# Side-chain replacements in a minibinder for a bacterial octanoyltransferase

The target is a bacterial octanoyltransferase.

Target sequence: MKWHLLRLGIVDYEQAHSLQKQILQDRIDNKCTDHLILLQHNPVITIGRGGDNKNIIVPQTVLDSFHIKVYEIERGGDVTYHGPGQLTGYPIIDLRNYKKDVHWYLRQLEETIIRFLSYYNIVGKRVSGLTGVWVDDEKIAAIGVAVKRWVTYHGFALNINPDLSHFKLINPCGITDKEVTSLVKILGFNVDMAEVEDKIVSAFSDIFNVEIGIYG

Starting binder sequence: KKKKDDDDDDDDFNGKGGSNAAFVFDGDNDPEPILKEIKNLFRRLIKLMKKQKKKPSEELKEEIKDIIEMIQVMFKELVEVMEKQEEEEEKKKQ

This is the structural model for those sequences.
């Protein structure tokens, strides 16, 4: 099976969400192949269908001073943050060609990120009862998805080099009890986002057993 | 000092109005496809329960648990779609 790759750089959330929904509908209608969208966002907070804006723990005036917009969206999970230095991935995958099982898909996403981390000799872990990937009890990736007619959308956010202090805006305690980390924080040196994207594509290709590229 | 309660972000069993599932099923405001998939999931569940009864395993237990959660999420979506459909029909009569 083949996935079409889109690498978009930094994109405003609304524009990326519209593109995601367009590709989702085209995939449902069998007008395109499976897709992997890789991108970063300008600073934004999103609230999933399990969430409440009460988990944004600062006044609106603080969000405005950071130029951070808030959107309520379709994905599973609660509140999360996106911003430059965080790699966001949206796989638009027809699960009917793999397994009609959303838990299998979530575990595949976790495994992909764990495989990606292994390329840097970093041991990523799951935590029982939670979704996402941790390194030494700190969260490096968040996962939340939606499925429409067995086609996936939304996906994962992987911390490469974001401003980690922005995660404090969404912690109910005002302090990060599950501390977050990033690839650059663990390595102690900067990495090229293009190189990171190449490696995450390789991890996806291995874990899903697919070819990923630009097909046109 | 500081260790926040782990319940808030990653123990997120919040759903719509209290759920914390890491996924949702988007029903497209049409109850018929949702109902079809619920029926298919029940068929899969019954097959797995028969397998578990014959030869119990932890892997089968996890598969059964996973299917039950998918059914629960799809039932929530079915109810929401049916309520939206009823609201739209009432608006057309007014």
């Amino acid at each position: 099976m083949k996935w079409h790759l889109l690498r978009l750089g930094i994109v405003d959330y609304e524009q990326a969400h519209s593109l995601q929904k367009q590709i989702l509908q085209d995939r449902i209608d069998n007008k395109c192949t499976d897709h992997l969208i890789l991108l970063q966002h300008n600073p934004v907070i999103t609230i999933g269908r399990g969430g409440d804006n009460k988990n944004i723990i600062v006044p609106q005036t603080v969000l405005d001073s950071f130029h951070i917009k808030v959107y309520e969206i379709e994905r599973g999970g609660d509140v999360t943050y996106h911003g430059p230095g965080q790699l966001t991935g949206y796989p638009i995958i027809d699960l009917r060609n793999y397994k009609k099982d959303v838990h299998w898909y979530l575990r595949q996403l976790e495994e992909t990120i764990i495989r990606f981390l292994s390329y840097y000799n970093i041991v990523g872990k799951r935590v029982s009862g939670l979704t996402g990937v941790w390194v030494d009890d700190e969260k490096i990736a968040a996962i939340g998805v939606a499925v429409k007619r067995w086609v996936t959308y939304h996906g994962f956010a992987l911390n490469i080099n974001p401003d980690l202090s922005h995660f404090k805006l969404i912690n109910p305690c005002g302090i990060t009890d599950k501390e977050v980390t990033s690839l650059v924080k663990i390595l102690g040196f900067n990495v090229d986002m293009a190189e990171v994207e190449d490696k995450i594509v390789s991890a996806f290709s291995d874990i899903f057993n697919v070819e990923i590229g630009i097909y046109g | 000092k500081k260790k926040k309660d782990d319940d808030d972000d990653d123990d997120d069993f919040n759903g719509k109005g209290g759920s914390n599932a890491a996924f949702v099923f988007d029903g497209d405001n049409d109850p018929e496809p949702i109902l079809k998939e619920i029926k298919n999931l029940f068929r899969r569940l019954i097959k797995l329960m028969k397998k578990q009864k014959k030869k119990p395993s932890e892997e089968l237990k996890e598969e059964i648990k996973d299917i039950i959660e998918m059914i629960q999420v799809m039932f929530k979506e079915l109810v929401e779609v049916m309520e939206k459909q009823e609201e739209e029909e009432e608006k057309k009569k007014q």

All structures here are computer models of the two proteins together, so every binding outcome is a prediction, not a measurement.

## K3->F, N14->S and A21->K

In the starting binder, our first parent, K3 has no stable target contact and N14 only grazes target D78. Loop residue A21 forms a backbone hydrogen bond with target G77.

These replacements are predicted to be very harmful, and no reliable binding pose emerges. Lysine may be too long for a loop lying so close to the target, but the three effects cannot be separated.

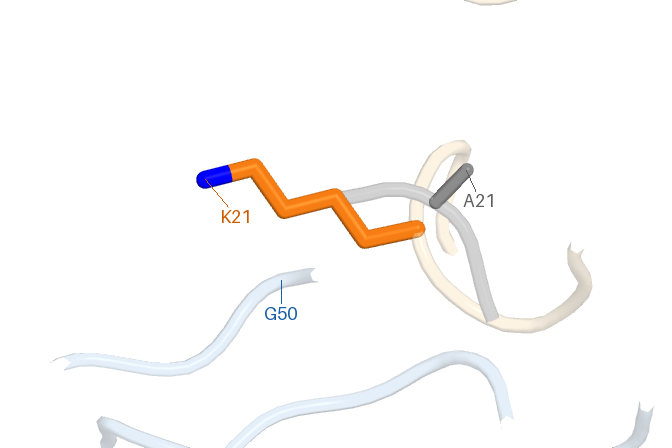
A21->K with target G50; in the close-ups, old side chains are gray, new ones orange and target residues blue. Here and below, any dashes link polar atoms that lie close in one sampled model; a bond that most other predictions lack is treated as absent in the text.

## F23->M and M74->R

On the binder's strand, F23 rests against target V102, H103 and L106. Helix residue M74 lies against target W150.

The pair is predicted to be very harmful, leaving the binder's placement uncertain. Losing a rigid ring and putting a charge at a hydrophobic contact are both plausible causes.

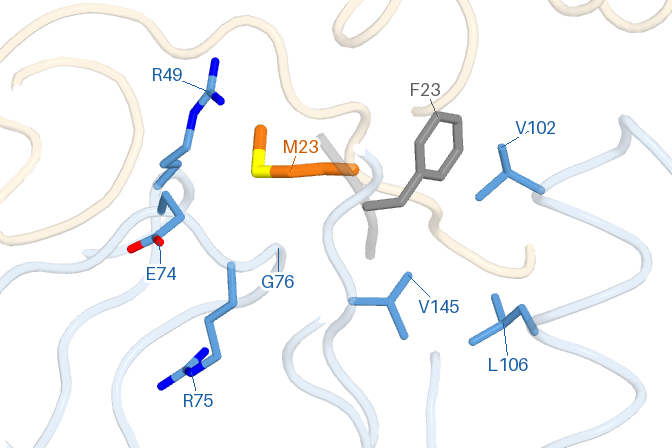
F23->M with target V102, L106, V145 and nearby residues.

## D10->F, A21->Y and E80->W

Binder D10 makes no lasting contact, A21 bonds to the backbone of target G77, and helix residue E80 forms a salt bridge with target R49.

Installing these aromatics is predicted to be very harmful, with no dependable pose. Bulk at position 21 is again a suspect, as is removing the acid beside target R49.

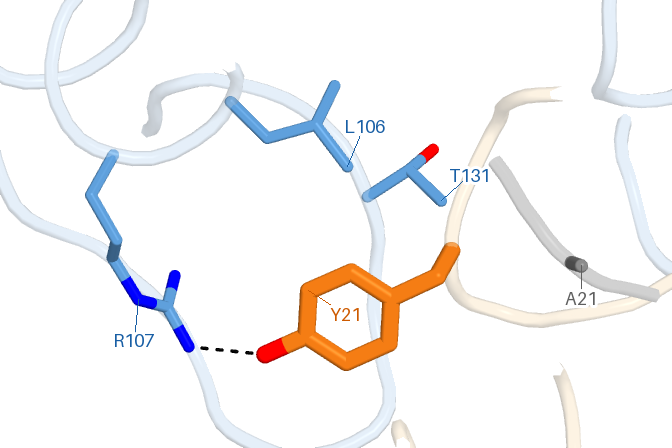
A21->Y with target L106, R107 and T131.

## K3->M and K4->R

Both lysines sit in the binder's N-terminal loop, and neither consistently touches the target.

The replacements are predicted to be harmless but bring no gain, so the parent stays. In a shifted pose, M3 meets target H17, Y71 and I73 and bonds to the backbone of E72. Binder R4 contacts target I73, bonding to its backbone, but also lies against the like-charged R49. Repulsion, or the cost of ordering a loose tail, may cancel the added contacts.

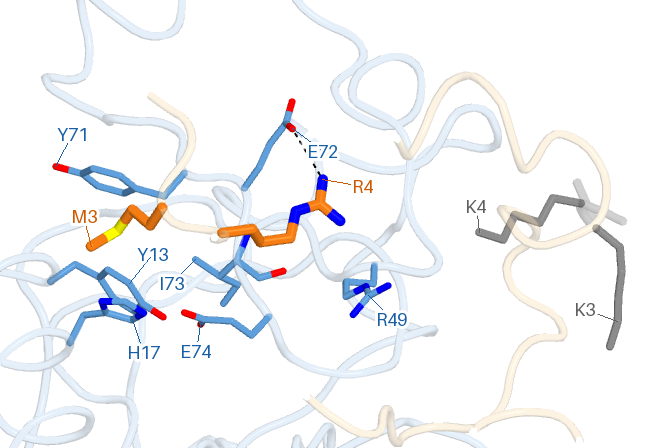
K3->M and K4->R with target H17, R49, Y71, I73 and neighbors, with the old binder laid onto the new pose.

## P33->E and D66->N

Binder P33, in the second helix, touches target R149. In the third helix, D66 contacts target H103 and pairs with R107, but sits near the negative D101.

This combination is predicted to be helpful and becomes the parent. E33 forms a salt bridge with target R149, while N66 hydrogen-bonds to target D101 and still touches H103. Neutralizing position 66 plausibly turns repulsion into attraction, though either replacement could supply the gain.

As the pose shifts, binder L41 meets target W150 and binder R44 settles against target K100. Binder F25 leaves target V147, and binder E37 loses its salt bridge to target K100 and its packing on W150.

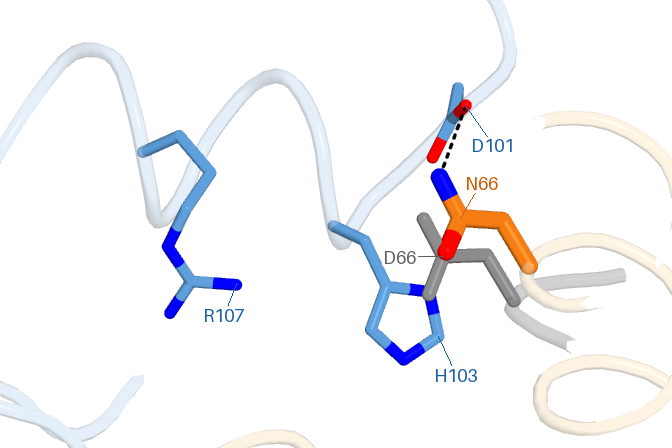
D66->N with target D101, H103 and R107.

## A22->Q and F23->Y

Binder A22 nestles against target L106 and T131 and bonds to the backbone of V145. Binder F23 contacts target V102, H103, L106 and V145.

A very harmful effect is predicted, and no trustworthy pose results. Glutamine may overfill the space beside the backbone pairing, although this design cannot distinguish that from an effect of tyrosine's hydroxyl.

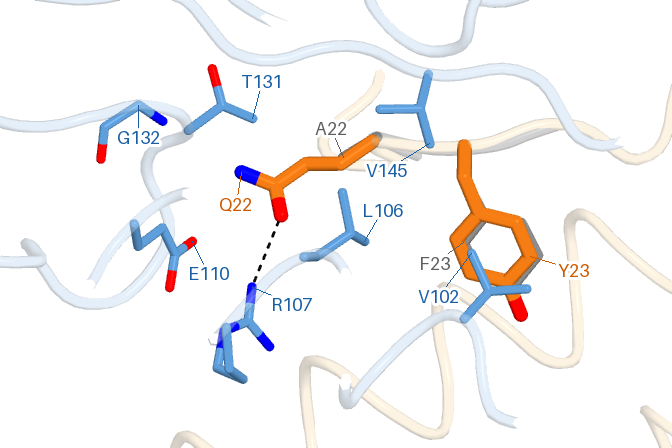
A22->Q and F23->Y with target V102, L106, T131, V145 and neighbors.

## V24->D, L41->Y and E69->H

Binder V24 touches target R49 and R75 while pairing with the backbone of V145 and V147. On the binder's helices, L41 contacts target W150 and E69 hydrogen-bonds to target H103.

The set is predicted to be harmful. In a different pose, D24 keeps the bond to target V147 and touches K148, but loses V145. Y41 bonds to the backbone of target K100, and H69 retains the H103 bond. Aspartate generally suits strands less well than valine, which may explain the reduced pairing.

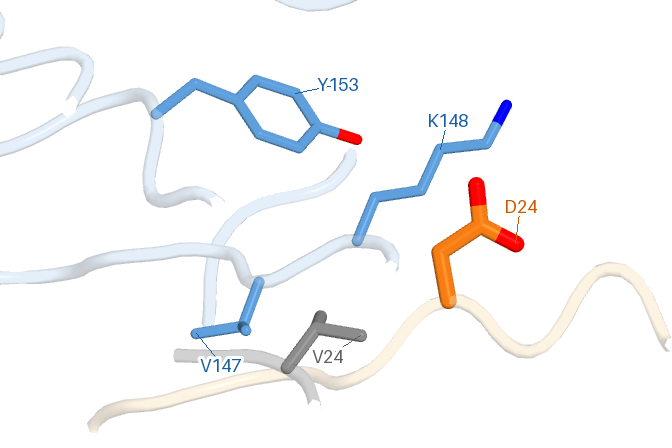
V24->D with target V147, K148 and Y153, with the old binder laid onto the new pose.

## S19->Q, F23->L and D26->Q

Binder S19 brushes target G50, and F23 fills the patch around target V102. Strand residue D26 bonds to target Y153 and the backbone of V147, and touches K148.

Together these are predicted to be very harmful. Q19 has no stable contact, L23 reaches only target V102, and Q26 trades target K148 and Y153 for E74. The pose shifts, and although binder F25 regains target V147, A21 and A22 lose their backbone bonds. The strand appears to peel away at one end, perhaps because leucine anchors it poorly.

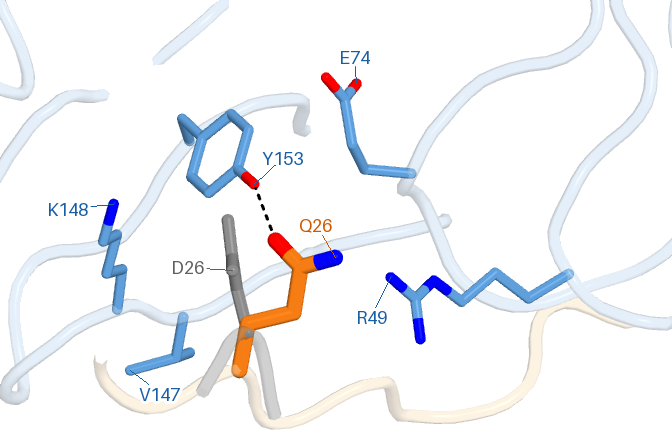
D26->Q with target R49, E74, V147, K148 and Y153.

## E37->D, R44->L and E63->V

All three positions lie on binder helices. E37 hydrogen-bonds to target W150, R44 bonds to the backbone of target K100, and E63 just reaches target K99.

This design is predicted to be very harmful. D37 still bonds to target W150, but L44 and V63 find no steady partner. Binder F25 regains target V147, while binder F23, N66 and M70 each lose an interaction. Leucine cannot donate arginine's side-chain hydrogen bond, and losing that tether may loosen the helices.

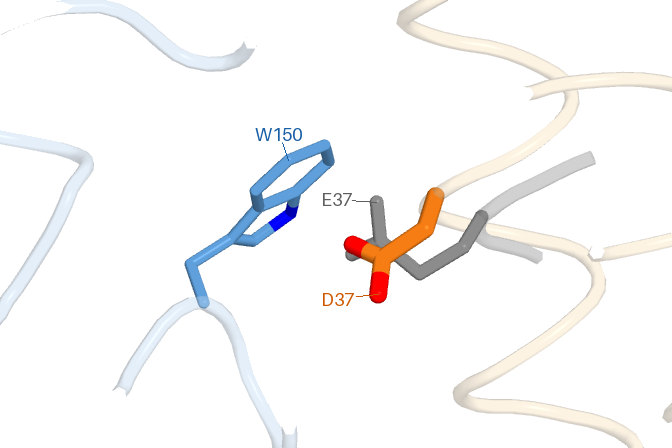
E37->D with target W150.

## F23->M, V24->N and D28->Y

Binder F23 covers the target's V102 patch, and V24 lies against target R49 and R75. Loop residue D28 forms salt bridges with target K148 and R149.

The prediction is that these replacements are harmful. In a shifted pose, M23 keeps most of the ring's contacts, and N24 leaves the arginines but bonds to the backbone of target E74. Y28 only skims target R149, and binder D26 stops packing on target K148. The lost salt bridges may outweigh the gains, including F25's return to target V147.

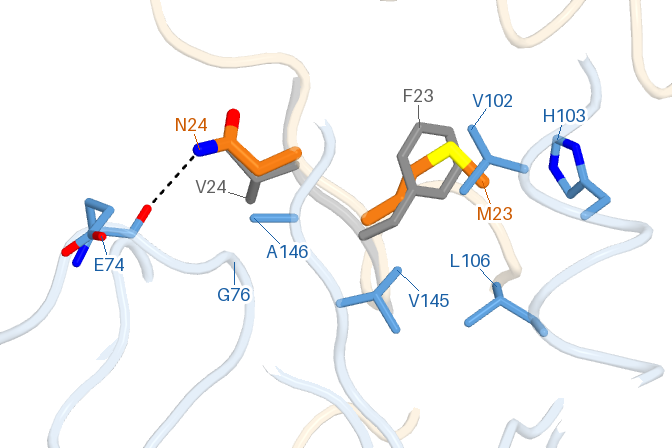
V24->N and F23->M with target E74, V102, H103, L106, V145 and neighbors.

## D28->V and E69->A

Binder D28 pairs with target K148 and R149, and binder E69 hydrogen-bonds to target H103.

Replacing both acids is predicted to be very harmful, and the binder has no well-defined placement. Neither new side chain can supply those polar interactions, a likely reason.

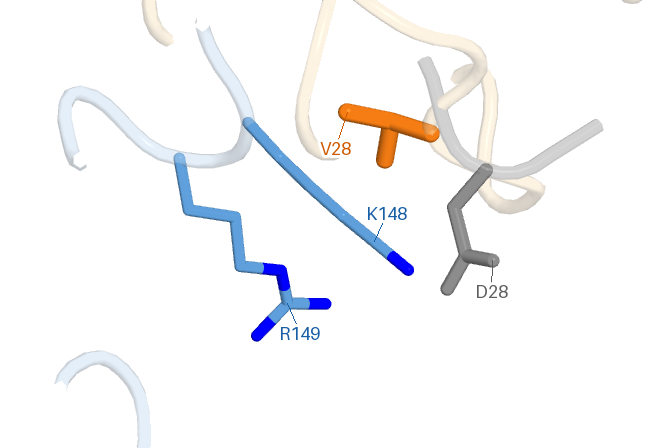
D28->V with target K148 and R149.

## F23->L and D28->E

Binder F23 sits against target V102, H103, L106 and V145, while D28 faces target K148 and R149.

Both replacements are conservative, yet they are predicted to be very harmful, with no credible pose. Leucine lacks the broad aromatic face, and glutamate may hold its charge too far out. Either could be responsible.

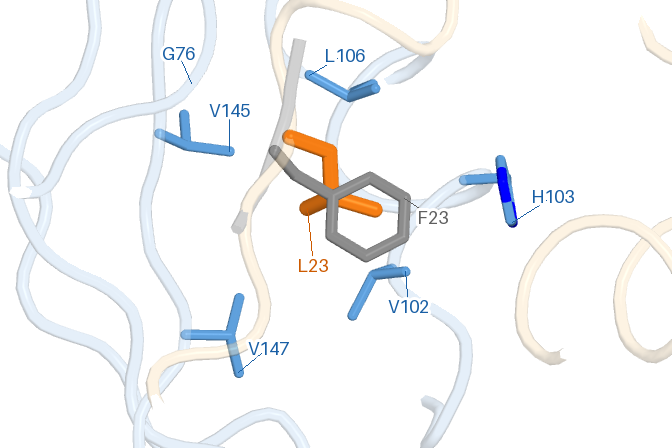
F23->L with target V102, H103, L106, V145 and neighbors.

## A22->S, E37->F and E69->D

Binder A22 contacts target L106 and T131. Binder E37 and E69 hydrogen-bond to target W150 and H103, respectively.

The combination is predicted to be very harmful. S22 gains a hydrogen bond to target T131, but F37 and D69 merely touch their partners. With the pose shifted, binder F25 regains target V147 and D28 stops packing on target K148. Losing the glutamates' hydrogen bonds may be the main cost.

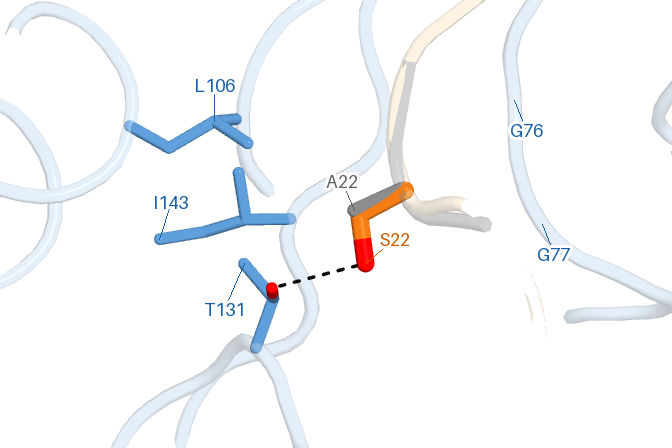
A22->S with target L106, T131, I143 and neighbors.

## A22->S, F23->Y and N40->E

Binder A22 adjoins target L106 and T131, and F23 occupies the neighboring patch that includes target H103. Helix residue N40 has no regular partner.

These replacements are predicted to be helpful and are carried forward. S22 hydrogen-bonds to target T131, and Y23 keeps the ring's packing while bonding to target H103. E40 makes no stable contact, and a shift in pose returns F25 to target V147.

Each hydroxyl seems to add a bond with little extra bulk, though neither is tested alone. Since S22 and Y23 each appeared in a very harmful design, their companions there, Q22 in particular, now look more suspect.

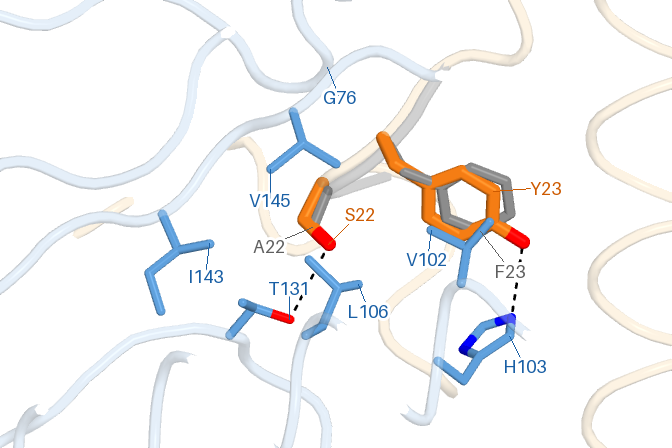
A22->S and F23->Y with target H103, L106, T131, V145 and neighbors.

## V24->T, G27->F and E63->D

In the new parent, binder V24 touches target R49 and pairs with the backbone of V145 and V147. Loop residue G27 has no steady contact, and E63 forms a salt bridge with target K99.

A helpful effect is predicted, and all three are kept. T24 preserves valine's contacts and bonds to the backbone of target E74. N24 made that bond in a harmful design, so threonine's branched, strand-friendly shape may matter too. F27 finds no partner, D63 keeps target K99 but lies near the like-charged D101, and binder D28 loses its bridge to target R149. The contacts only partly explain the gain.

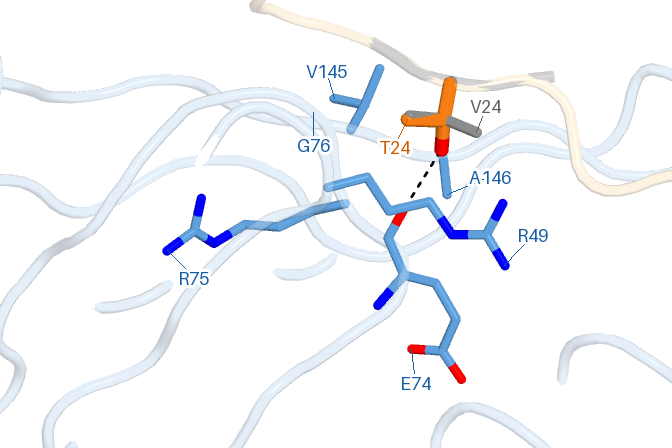
V24->T with target R49, E74, V145 and neighbors.

## What the target wants from a binder

This last design is the best overall, with a confidently modeled interface and predicted binding far better than the start.

Final binder sequence: KKKKDDDDDDDDFNGKGGSNASYTFDFDNDPEEILKEIKELFRRLIKLMKKQKKKPSEELKEDIKNIIEMIQVMFKELVEVMEKQEEEEEKKKQ

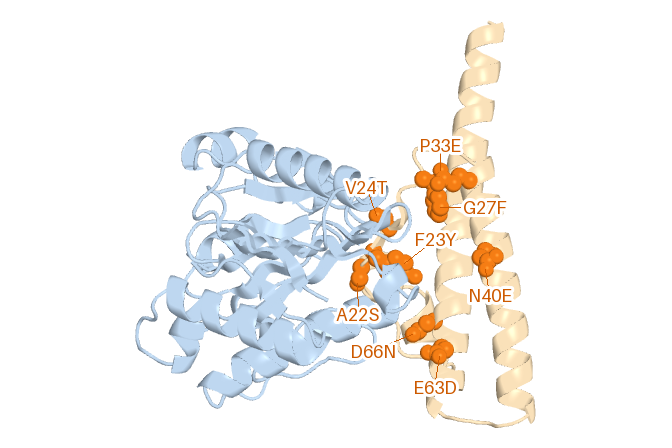
The whole final complex, with the target pale blue, the binder pale orange and side chains that differ from the start as orange spheres.

The predictions favor a binder segment from position 21 to 26 that pairs with the backbone of target G77, V145 and V147. They favor small residues at 21 and 22, with serine reaching target T131. Position 23 suits an aromatic ring against target V102, H103 and L106, and 24 suits a branched residue such as threonine. Binder F25, L41 and M70 provide hydrophobic cover for target W150.

Around this core, the favored designs match the target's polar groups. Binder D26 bonds to target Y153, while binder D28, E33 and D63 pair with target K148, R149 and K99, respectively. On the helices, E37 bonds to target W150, R44 to the backbone of target K100, neutral N66 to target D101, and E69 to target H103.

Because replacements came in groups, the warnings are inferences. The predictions argue against bulk at 21 or 22, losing the ring at 23, replacing D28, or removing the hydrogen bonds at 37, 44 and 69. Extra contacts from the N-terminal tail bring no predicted benefit.